A phenylalanine on a surface loop, between a valine and a glycine-histidine pair, marks the site on this target, a CAP domain-containing protein from Chitinophagaceae. The binder is a 119-residue nanobody, numbered sequentially rather than by an antibody scheme. All structures here come from models, and all effects on binding are computed from them, not measured.

Target: MNQHRTGMGLAPLQWDKTIYTEAVEHSNDMAKHRVVFGHDGFDNRFNAIKSKLGYLRGGAENVALGHLDAQAVVNGWLHSPGHKKNIEGSYNLTAIGIAQSNDGNLYFTQIFIYKPN

Starting binder: QVKLQESGGGLVQPGGSLRLSCASSVPLNSEWYLGWYRQAPGKQRELVAGIAEYGVTNYADSVKGRFTISRDDAKNTVFLQMNSLTTEDTAVYYCNANDPGVLFGSNYWGQGTQVTVSS

Folding the sequences together gives this model.
């Protein structure tokens, strides 16, 4: 992901533990079918991150489902205009959470955050 | 506006089969997650089956091996083949489409079709 961003002249994203926690939780929720695959509840995840990191100016989220490794997921997102827009967005922090369901499918959540300062 | 319309529900005896259809008012994007959910009276809505990009499928444990989800993008239609039905399968079945490339307003739901399994 950061290789793509630096190839475009964008600053690389920094990994963040607080974001990771929320991303893993959402991937687990989808993998256990507690929520629909997608972005439902993103406002709650954003607010949970804000409560720990302080002031945030923006956020976005990408999700994926399949029998794919992380590189294949990112490559697929780069061929999807909505997901690509998030990857190329004005953010500075990110993390990817991965969960596996009982049927062996992998669920991916990547959250992007812009924290000024 | 995406509109989803379910059909194919009805009354069936235990052990019987039904095939549900869901027609979309717009072309189905290959990256969309398409699914069937159900809600029995007094219960929360639960996942039945989903089909994602690249033909990846997932099923609730209670229906695995009996139900099959499929999609026909040329016909803008999602199907649920339901075999070996039991009374526990009685519910309203809802079609769902989710565009994972859109952060807000990405979920679309049908109005539902009743499936009743009764001897």
């Amino acid at each position: 992901m950061n290789q793509h961003r630096t190839g475009m002249g964008l600053a690389p994203l920094q990994w963040d533990k607080t974001i990771y926690t929320e991303a893993v939780e959402h991937s687990n929720d989808m993998a256990k079918h507690r929520v629909v695959f997608g972005h439902d509840g993103f406002d709650n995840r954003f607010n949970a991150i804000k409560s720990k990191l302080g002031y945030l100016r923006g956020g976005a989220e990408n999700v994926a489902l399949g029998h794919l490794d992380a590189q294949a997921v990112v490559n697929g997102w780069l061929h999807s205009p909505g997901h690509k827009k998030n990857i190329e967005g004005s953010y500075n922090l990110t993390a990817i959470g991965i969960a596996q369901s009982n049927d062996g499918n992998l669920y991916f959540t990547q959250i992007f955050i812009y924290k000024p300062n | 506006q995406v509109k989803l319309q379910e059909s194919g529900g009805g009354l069936v005896q235990p052990g019987g089969s039904l095939r549900l259809s869901c027609a979309s008012s717009v072309p189905l994007n290959s990256e969309w997650y398409l699914g069937w959910y159900r809600q029995a009276p007094g219960k929360q809505r639960e996942l039945v089956a989903g089909i994602a990009e690249y033909g990846v499928t997932n099923y609730a444990d209670s229906v695995k091996g009996r139900f099959t989800i499929s999609r026909d993008d040329a016909k803008n239609t999602v199907f649920l083949q339901m075999n070996s039905l039991t009374t526990e399968d009685t519910a309203v079945y809802y079609c769902n489409a989710n565009d994972p490339g859109v952060l807000f307003g990405s979920n679309y739901w049908g109005q539902g079709t009743q499936v009743t399994v009764s001897s």

At the outset, the binder's Tyr33 in CDR1 and Pro100 in CDR3 both rest against that phenylalanine, the target's Phe37. Binder Leu103 reaches the target's His39, Phe42 and Glu61, while CDR2 lies along target Leu65 and Gly66. Each design is made from the best design so far and compared with it.

The first design makes three swaps: Tyr33→Arg, Asn98→Phe and Leu103→Phe. Predicted binding declines. No reliable pose emerges, so the new contacts are unknown. Together the swaps put a charge where Tyr33 meets the target's Phe37 and Leu65, remove the amide that bonds to the backbone of Phe37, and enlarge position 103.

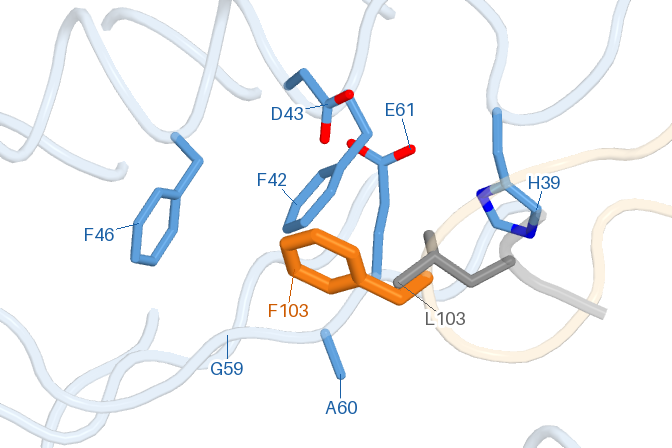
Leu103→Phe, overlaid on the earlier pose near target His39, Phe42 and Glu61, with the old side chain gray, the new one orange and target residues blue. Here and below, any dashes link polar atoms that lie close in one sampled model; the description keeps to bonds found in a majority of the models.

With Asn58→Asp, Pro100→Ala and Gly101→Val, modelled engagement of the target is reduced, again without a trustworthy pose. Asn58 in CDR2 hydrogen-bonds to target Tyr107, and Pro100 sits against target Phe37 and His83. Alanine offers less surface there, though its effect cannot be separated from the others.

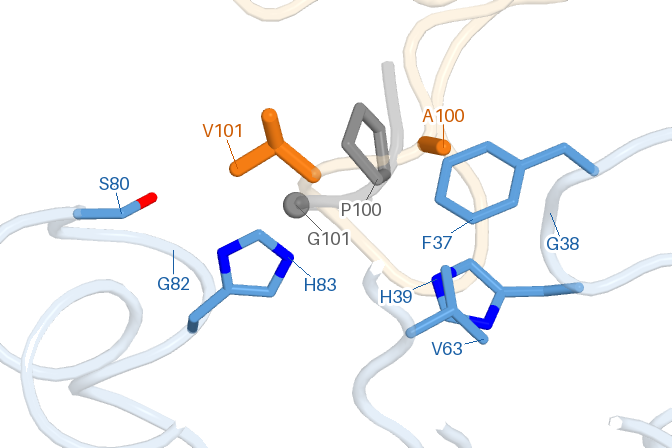
Pro100→Ala and Gly101→Val near target Phe37, His39 and His83.

For Glu31→Arg, Tyr33→Phe and Leu103→Lys, expected affinity is badly compromised. The placement is uncertain. The swaps reverse the charge of a residue that bonds to target Ser80, strip a hydroxyl from Tyr33, and bring a charge to the leucine's spot beside target Phe42.

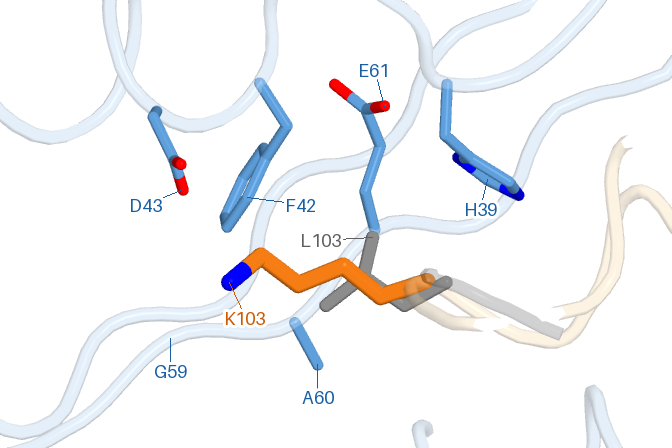
Leu103→Lys near target His39, Phe42 and Glu61.

One swap is made in CDR3, Asn96→Leu, and predicted binding improves. Asparagine only grazes the target's Val36, whereas leucine settles against it. Matching one hydrophobic side chain with another probably outweighs the loss of binder Asn98's hydrogen bond to the target Phe37 backbone. Leu96 is carried forward.

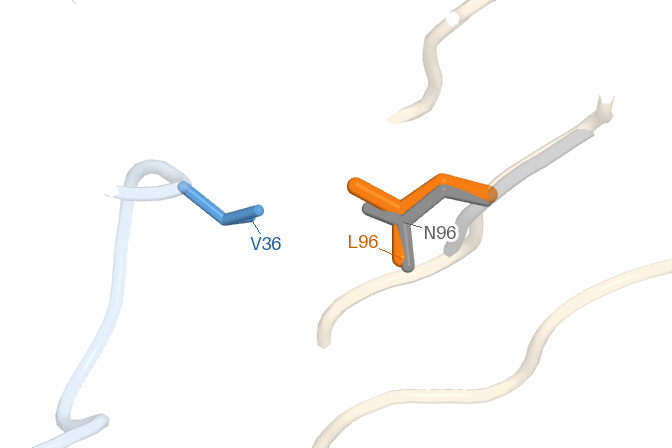
Asn96→Leu beside target Val36.

Asn98→Tyr, Pro100→Phe and Leu103→Thr sharply reduce modelled engagement. Two large rings enter CDR3 near target Phe37 while position 103 shrinks. Crowding is plausible, but without a dependable pose it remains a guess.

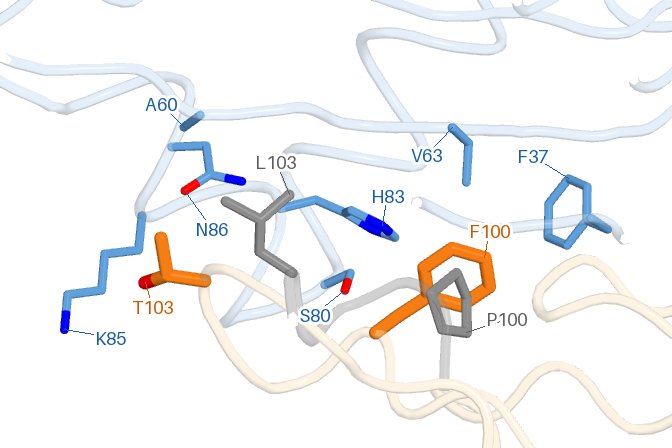
Pro100→Phe and Leu103→Thr near target Phe37, Ala60 and His83.

For Tyr33→Met, Val56→His and Leu103→Met, expected affinity falls steeply, and the binder finds no convincing position. All three original residues provide packing, with Val56 of CDR2 lying on target Leu65 and Gly66. Flexible methionines and a polar histidine may reproduce that fit poorly.

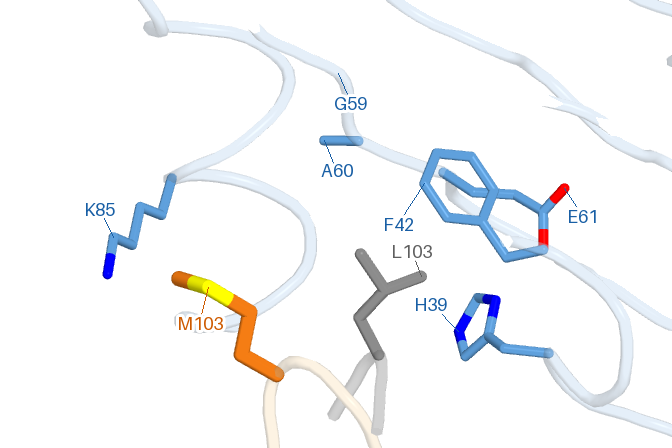
Leu103→Met, overlaid on the earlier pose near target His39, Phe42 and Glu61.

The next design carries Glu31→Ser, Leu96→Phe and Asn107→Arg. Predicted binding declines. Arg107 forms a salt bridge with target Asp40, Phe96 still touches target Val36, and binder Asn98 regains its hydrogen bond. However, Ser31 loses the bond to target Ser80, and binder Pro100 no longer packs against target His83. An attractive new contact does not ensure a better interface.

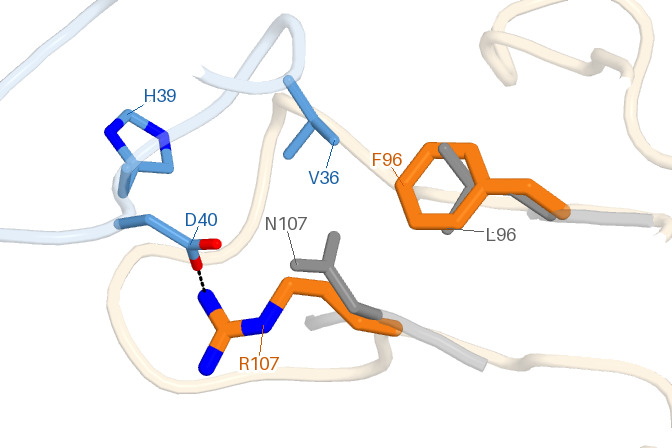
Asn107→Arg and Leu96→Phe near target Asp40 and Val36.

Glu53→Arg, in CDR2, improves modelled engagement. The glutamate has no lasting contact, but arginine hydrogen-bonds to the backbone of Gly76 in a target helix. Its long side chain ends in hydrogen-bond donors, which suit a backbone carbonyl as glutamate cannot. Arg53 joins Leu96 in the best design so far.

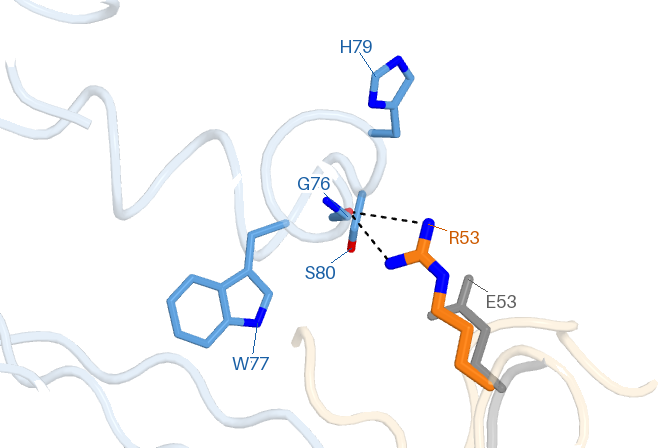
Glu53→Arg near target Gly76, Trp77 and His79.

For Leu96→Met, Gly101→His and Leu103→Val, expected affinity is severely compromised. The swaps alter the packing on target Val36 and Phe42 and add bulk near target Gly82 and His83. No credible pose shows which matters.

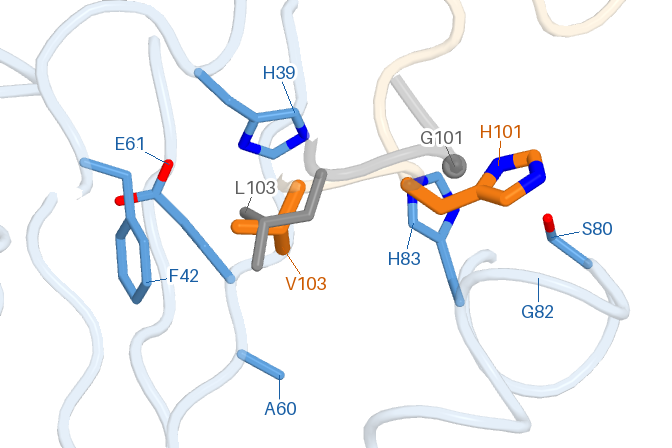
Leu103→Val and Gly101→His near target Phe42, Glu61 and His83.

Three swaps come together in Tyr33→Leu, Arg53→Tyr and Asn58→Lys. Predicted binding drops a long way, and the pose is unresolved. The ring on target Phe37 is gone, as are the side chains that bond to target Gly76 and Tyr107.

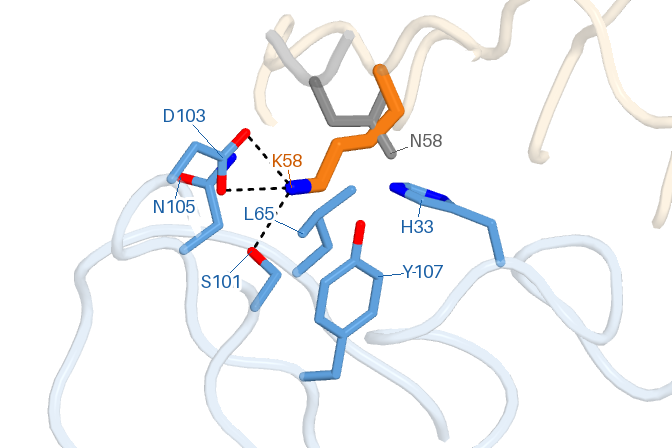
Asn58→Lys near target Leu65, Asn105 and Tyr107.

With Pro100→Ile, Gly101→Thr and Leu103→Thr, modelled engagement improves. Ile100 keeps the backbone hydrogen bonds to target His39 and His83 and packs on target Phe37 and Val63, while Thr101 takes over the packing against His83. Thr103 gives up His39 but touches target Phe42, Ala60 and Glu61, and bonds to the backbone of Glu61.

Elsewhere, binder Arg53 adds a bond to the target His79 backbone, Tyr33 trades target Leu65 for Val36, and binder Asn58 picks up Leu65 as Ala52 leaves it. Leu103→Thr also appears in an earlier design that fares poorly, so context matters and the credit belongs to the trio. All three swaps are kept.

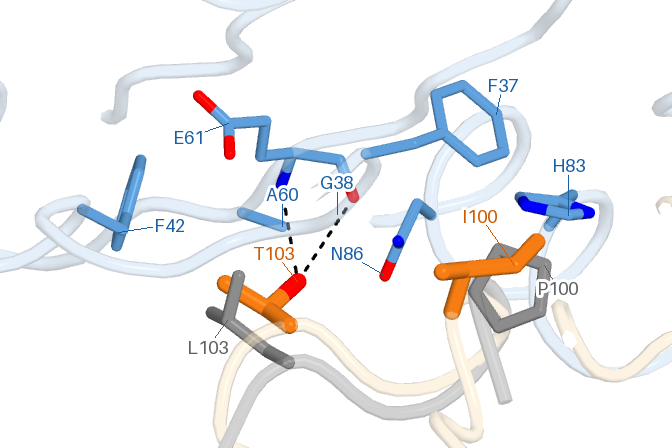
Pro100→Ile and Leu103→Thr near target Phe37, Phe42, Glu61 and His83.

For Glu31→Arg, Asn58→Gln and Leu96→Phe, expected affinity is much lower. Arg31 touches target Ser80 without bonding to it, and Gln58 keeps its bond to target Tyr107 but leaves Leu65. Phe96 stays on target Val36, while binder Tyr33 loses that contact and Arg53 loses target His79. These small losses may add up.

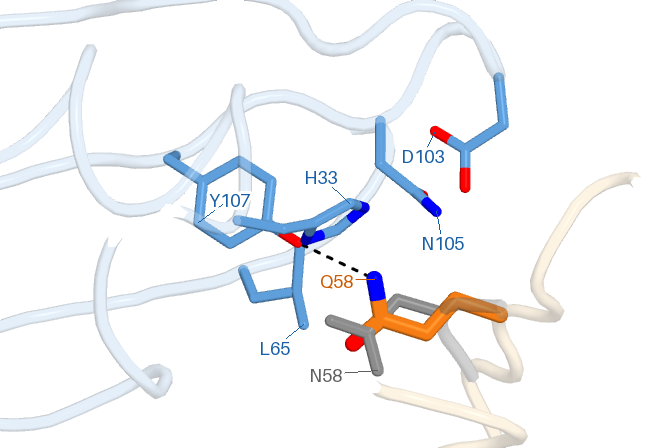
Asn58→Gln near target Leu65 and Tyr107.

Another design introduces Asn98→Trp, Thr103→Tyr and Asn107→Arg. Predicted binding declines steeply. Trp98 spreads over the target loop from Val36 to Asp40, and Arg107 pairs with Asp40. Yet the hydrogen bonds to the target backbone at Phe37 (which Asn98 has by now recovered) and Glu61 disappear. Binder Leu96 and Phe104 also lose their packing, suggesting that the added bulk displaces its neighbours.

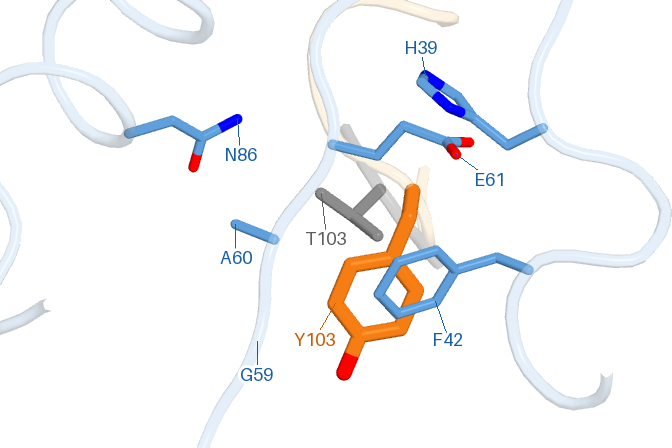
Thr103→Tyr near target His39, Phe42 and Ala60.

Arg53→Asp, Ile100→Pro and Thr103→Phe greatly reduce modelled engagement. Asp53 makes neither of arginine's bonds to the target helix. Pro100 loses the packing on target Phe37 and Val63 and the backbone bond to His83. Phe103 packs broadly but has no hydroxyl to offer the target Glu61 backbone.

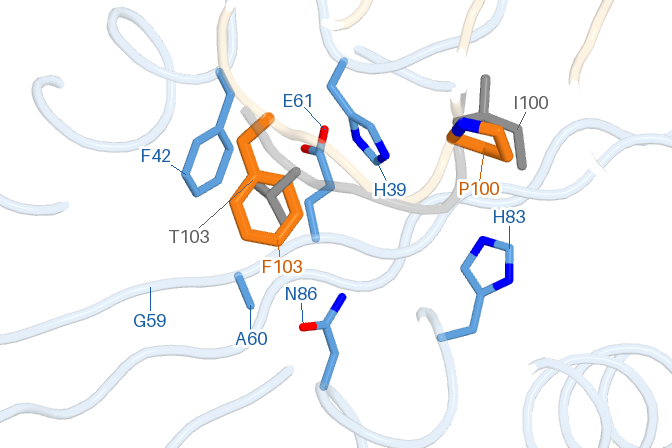
Thr103→Phe and Ile100→Pro near target Phe42, Glu61 and His83.

For Thr101→Pro, expected affinity is essentially unaltered. Proline touches both Gly82 and His83 of the target, and binder Thr103 gains a bond to target Asn86, but Ile100 loses its backbone bond to His83. The exchange seems to balance, and Thr101 stays.

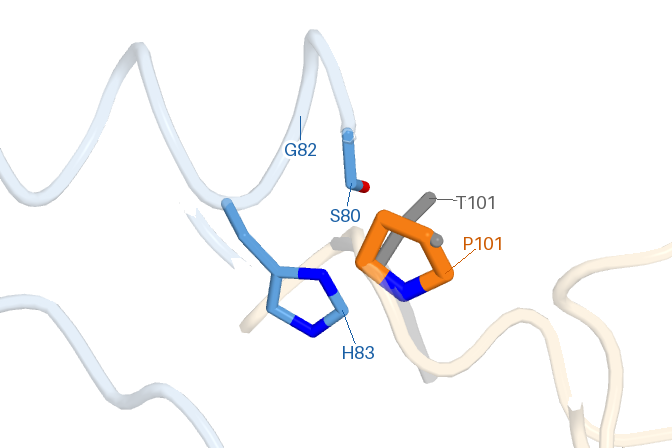
Thr101→Pro near target Ser80, Gly82 and His83.

Tyr33→Leu is now made alone. Predicted binding falls sharply, leaving no reliable pose. Tyrosine covers target Val36 and Phe37, and a smaller hydrophobic side chain apparently cannot stand in. Phenylalanine at this position appears only alongside other swaps, so whether the ring alone would suffice remains open.

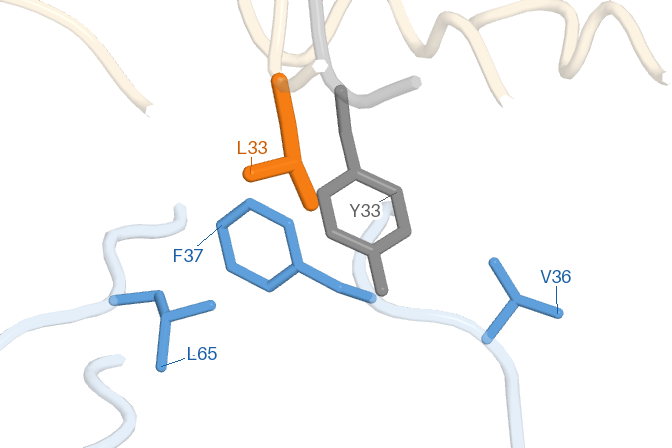
Tyr33→Leu near target Val36, Phe37 and Leu65.

Glu31→Asp reduces modelled engagement. Aspartate still hydrogen-bonds to target Ser80 but no longer packs against it, and binder Tyr33 and Leu96 both lose target Val36. The charge is unchanged, so length is the likely issue: a shorter reach may shift how the binder sits.

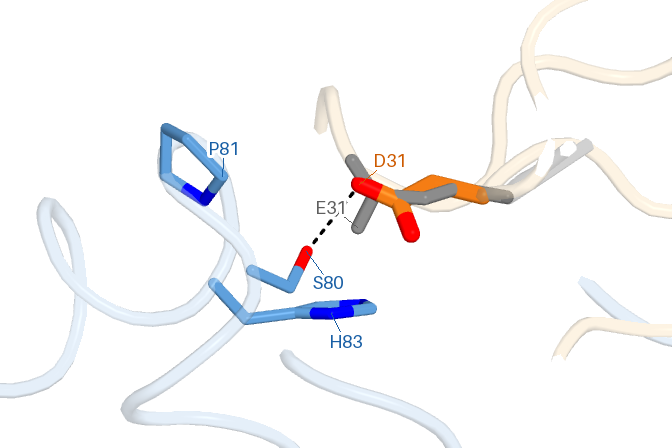
Glu31→Asp near target Ser80, Pro81 and His83.

For Thr103→Ile, expected affinity is compromised. Isoleucine is branched like threonine and packs on target His39, Phe42 and Ala60, but its side chain cannot bond to the Glu61 backbone. Binder Ile100 also loses its bond to target His83. The hydroxyl appears to help anchor this stretch of CDR3.

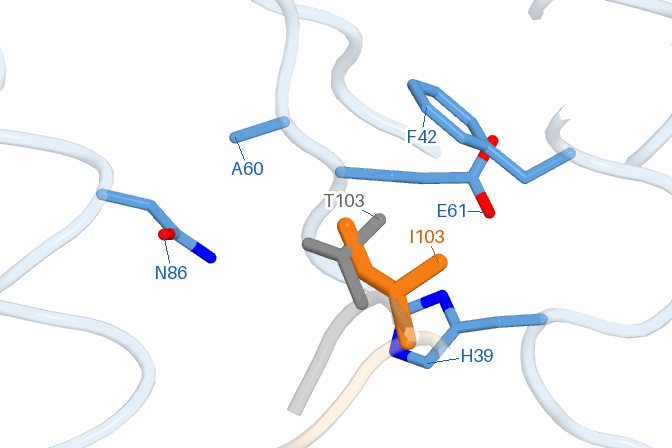
Thr103→Ile near target Phe42, Ala60 and Glu61.

The swap Thr103→Ser is made, and predicted binding declines. Serine keeps the bond to the target Glu61 backbone and still touches Phe42 and Ala60, but it no longer packs against Glu61. Taken with the isoleucine result, this suggests that threonine's methyl and hydroxyl both contribute.

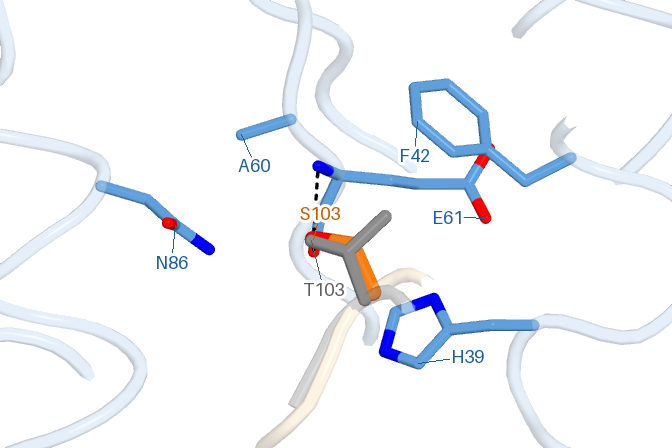
Thr103→Ser near target Phe42, Ala60 and Glu61.

The best design overall carries Glu53→Arg, Asn96→Leu, Pro100→Ile, Gly101→Thr and Leu103→Thr. It is predicted to bind far better than the starting nanobody, although confidence in its modelled interface is only moderate.

Final binder: QVKLQESGGGLVQPGGSLRLSCASSVPLNSEWYLGWYRQAPGKQRELVAGIARYGVTNYADSVKGRFTISRDDAKNTVFLQMNSLTTEDTAVYYCLANDITVTFGSNYWGQGTQVTVSS

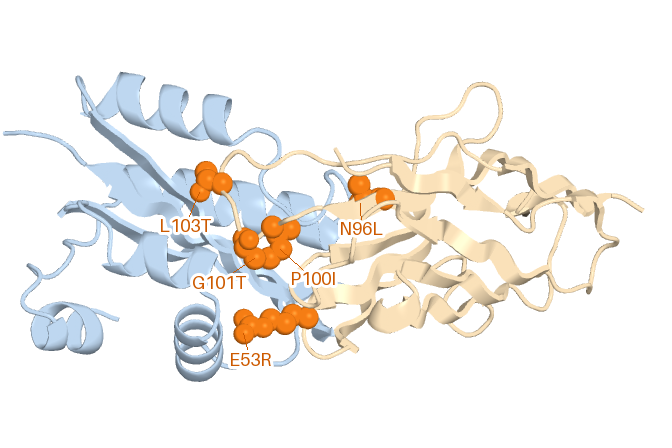
The whole final complex, with the target pale blue, the binder pale orange and side chains that differ from the start as orange spheres.

Against this target, the predictions favor hydrophobic cover over its Val36 and Phe37, supplied by tyrosine at binder position 33, leucine at 96 and, as part of a combined change, isoleucine at 100. Beside target Phe42 and Glu61, they favor threonine at binder 103, which both packs and bonds to backbone. Binder 101 accepts threonine or proline against target His83. Along the target's Gly76 to Ser80, long polar side chains do well: arginine at binder 53 for the backbone and glutamate at 31 for the serine. The binder's asparagines at 58, 98 and 107 supply further hydrogen bonds, though none is tested alone.

The predictions argue against replacing binder Tyr33 with leucine, shortening Glu31, or removing either the hydroxyl or the methyl of Thr103. Designs that add large aromatic rings to CDR3 also fare poorly, even with a salt bridge to target Asp40, although those swaps always come in combination.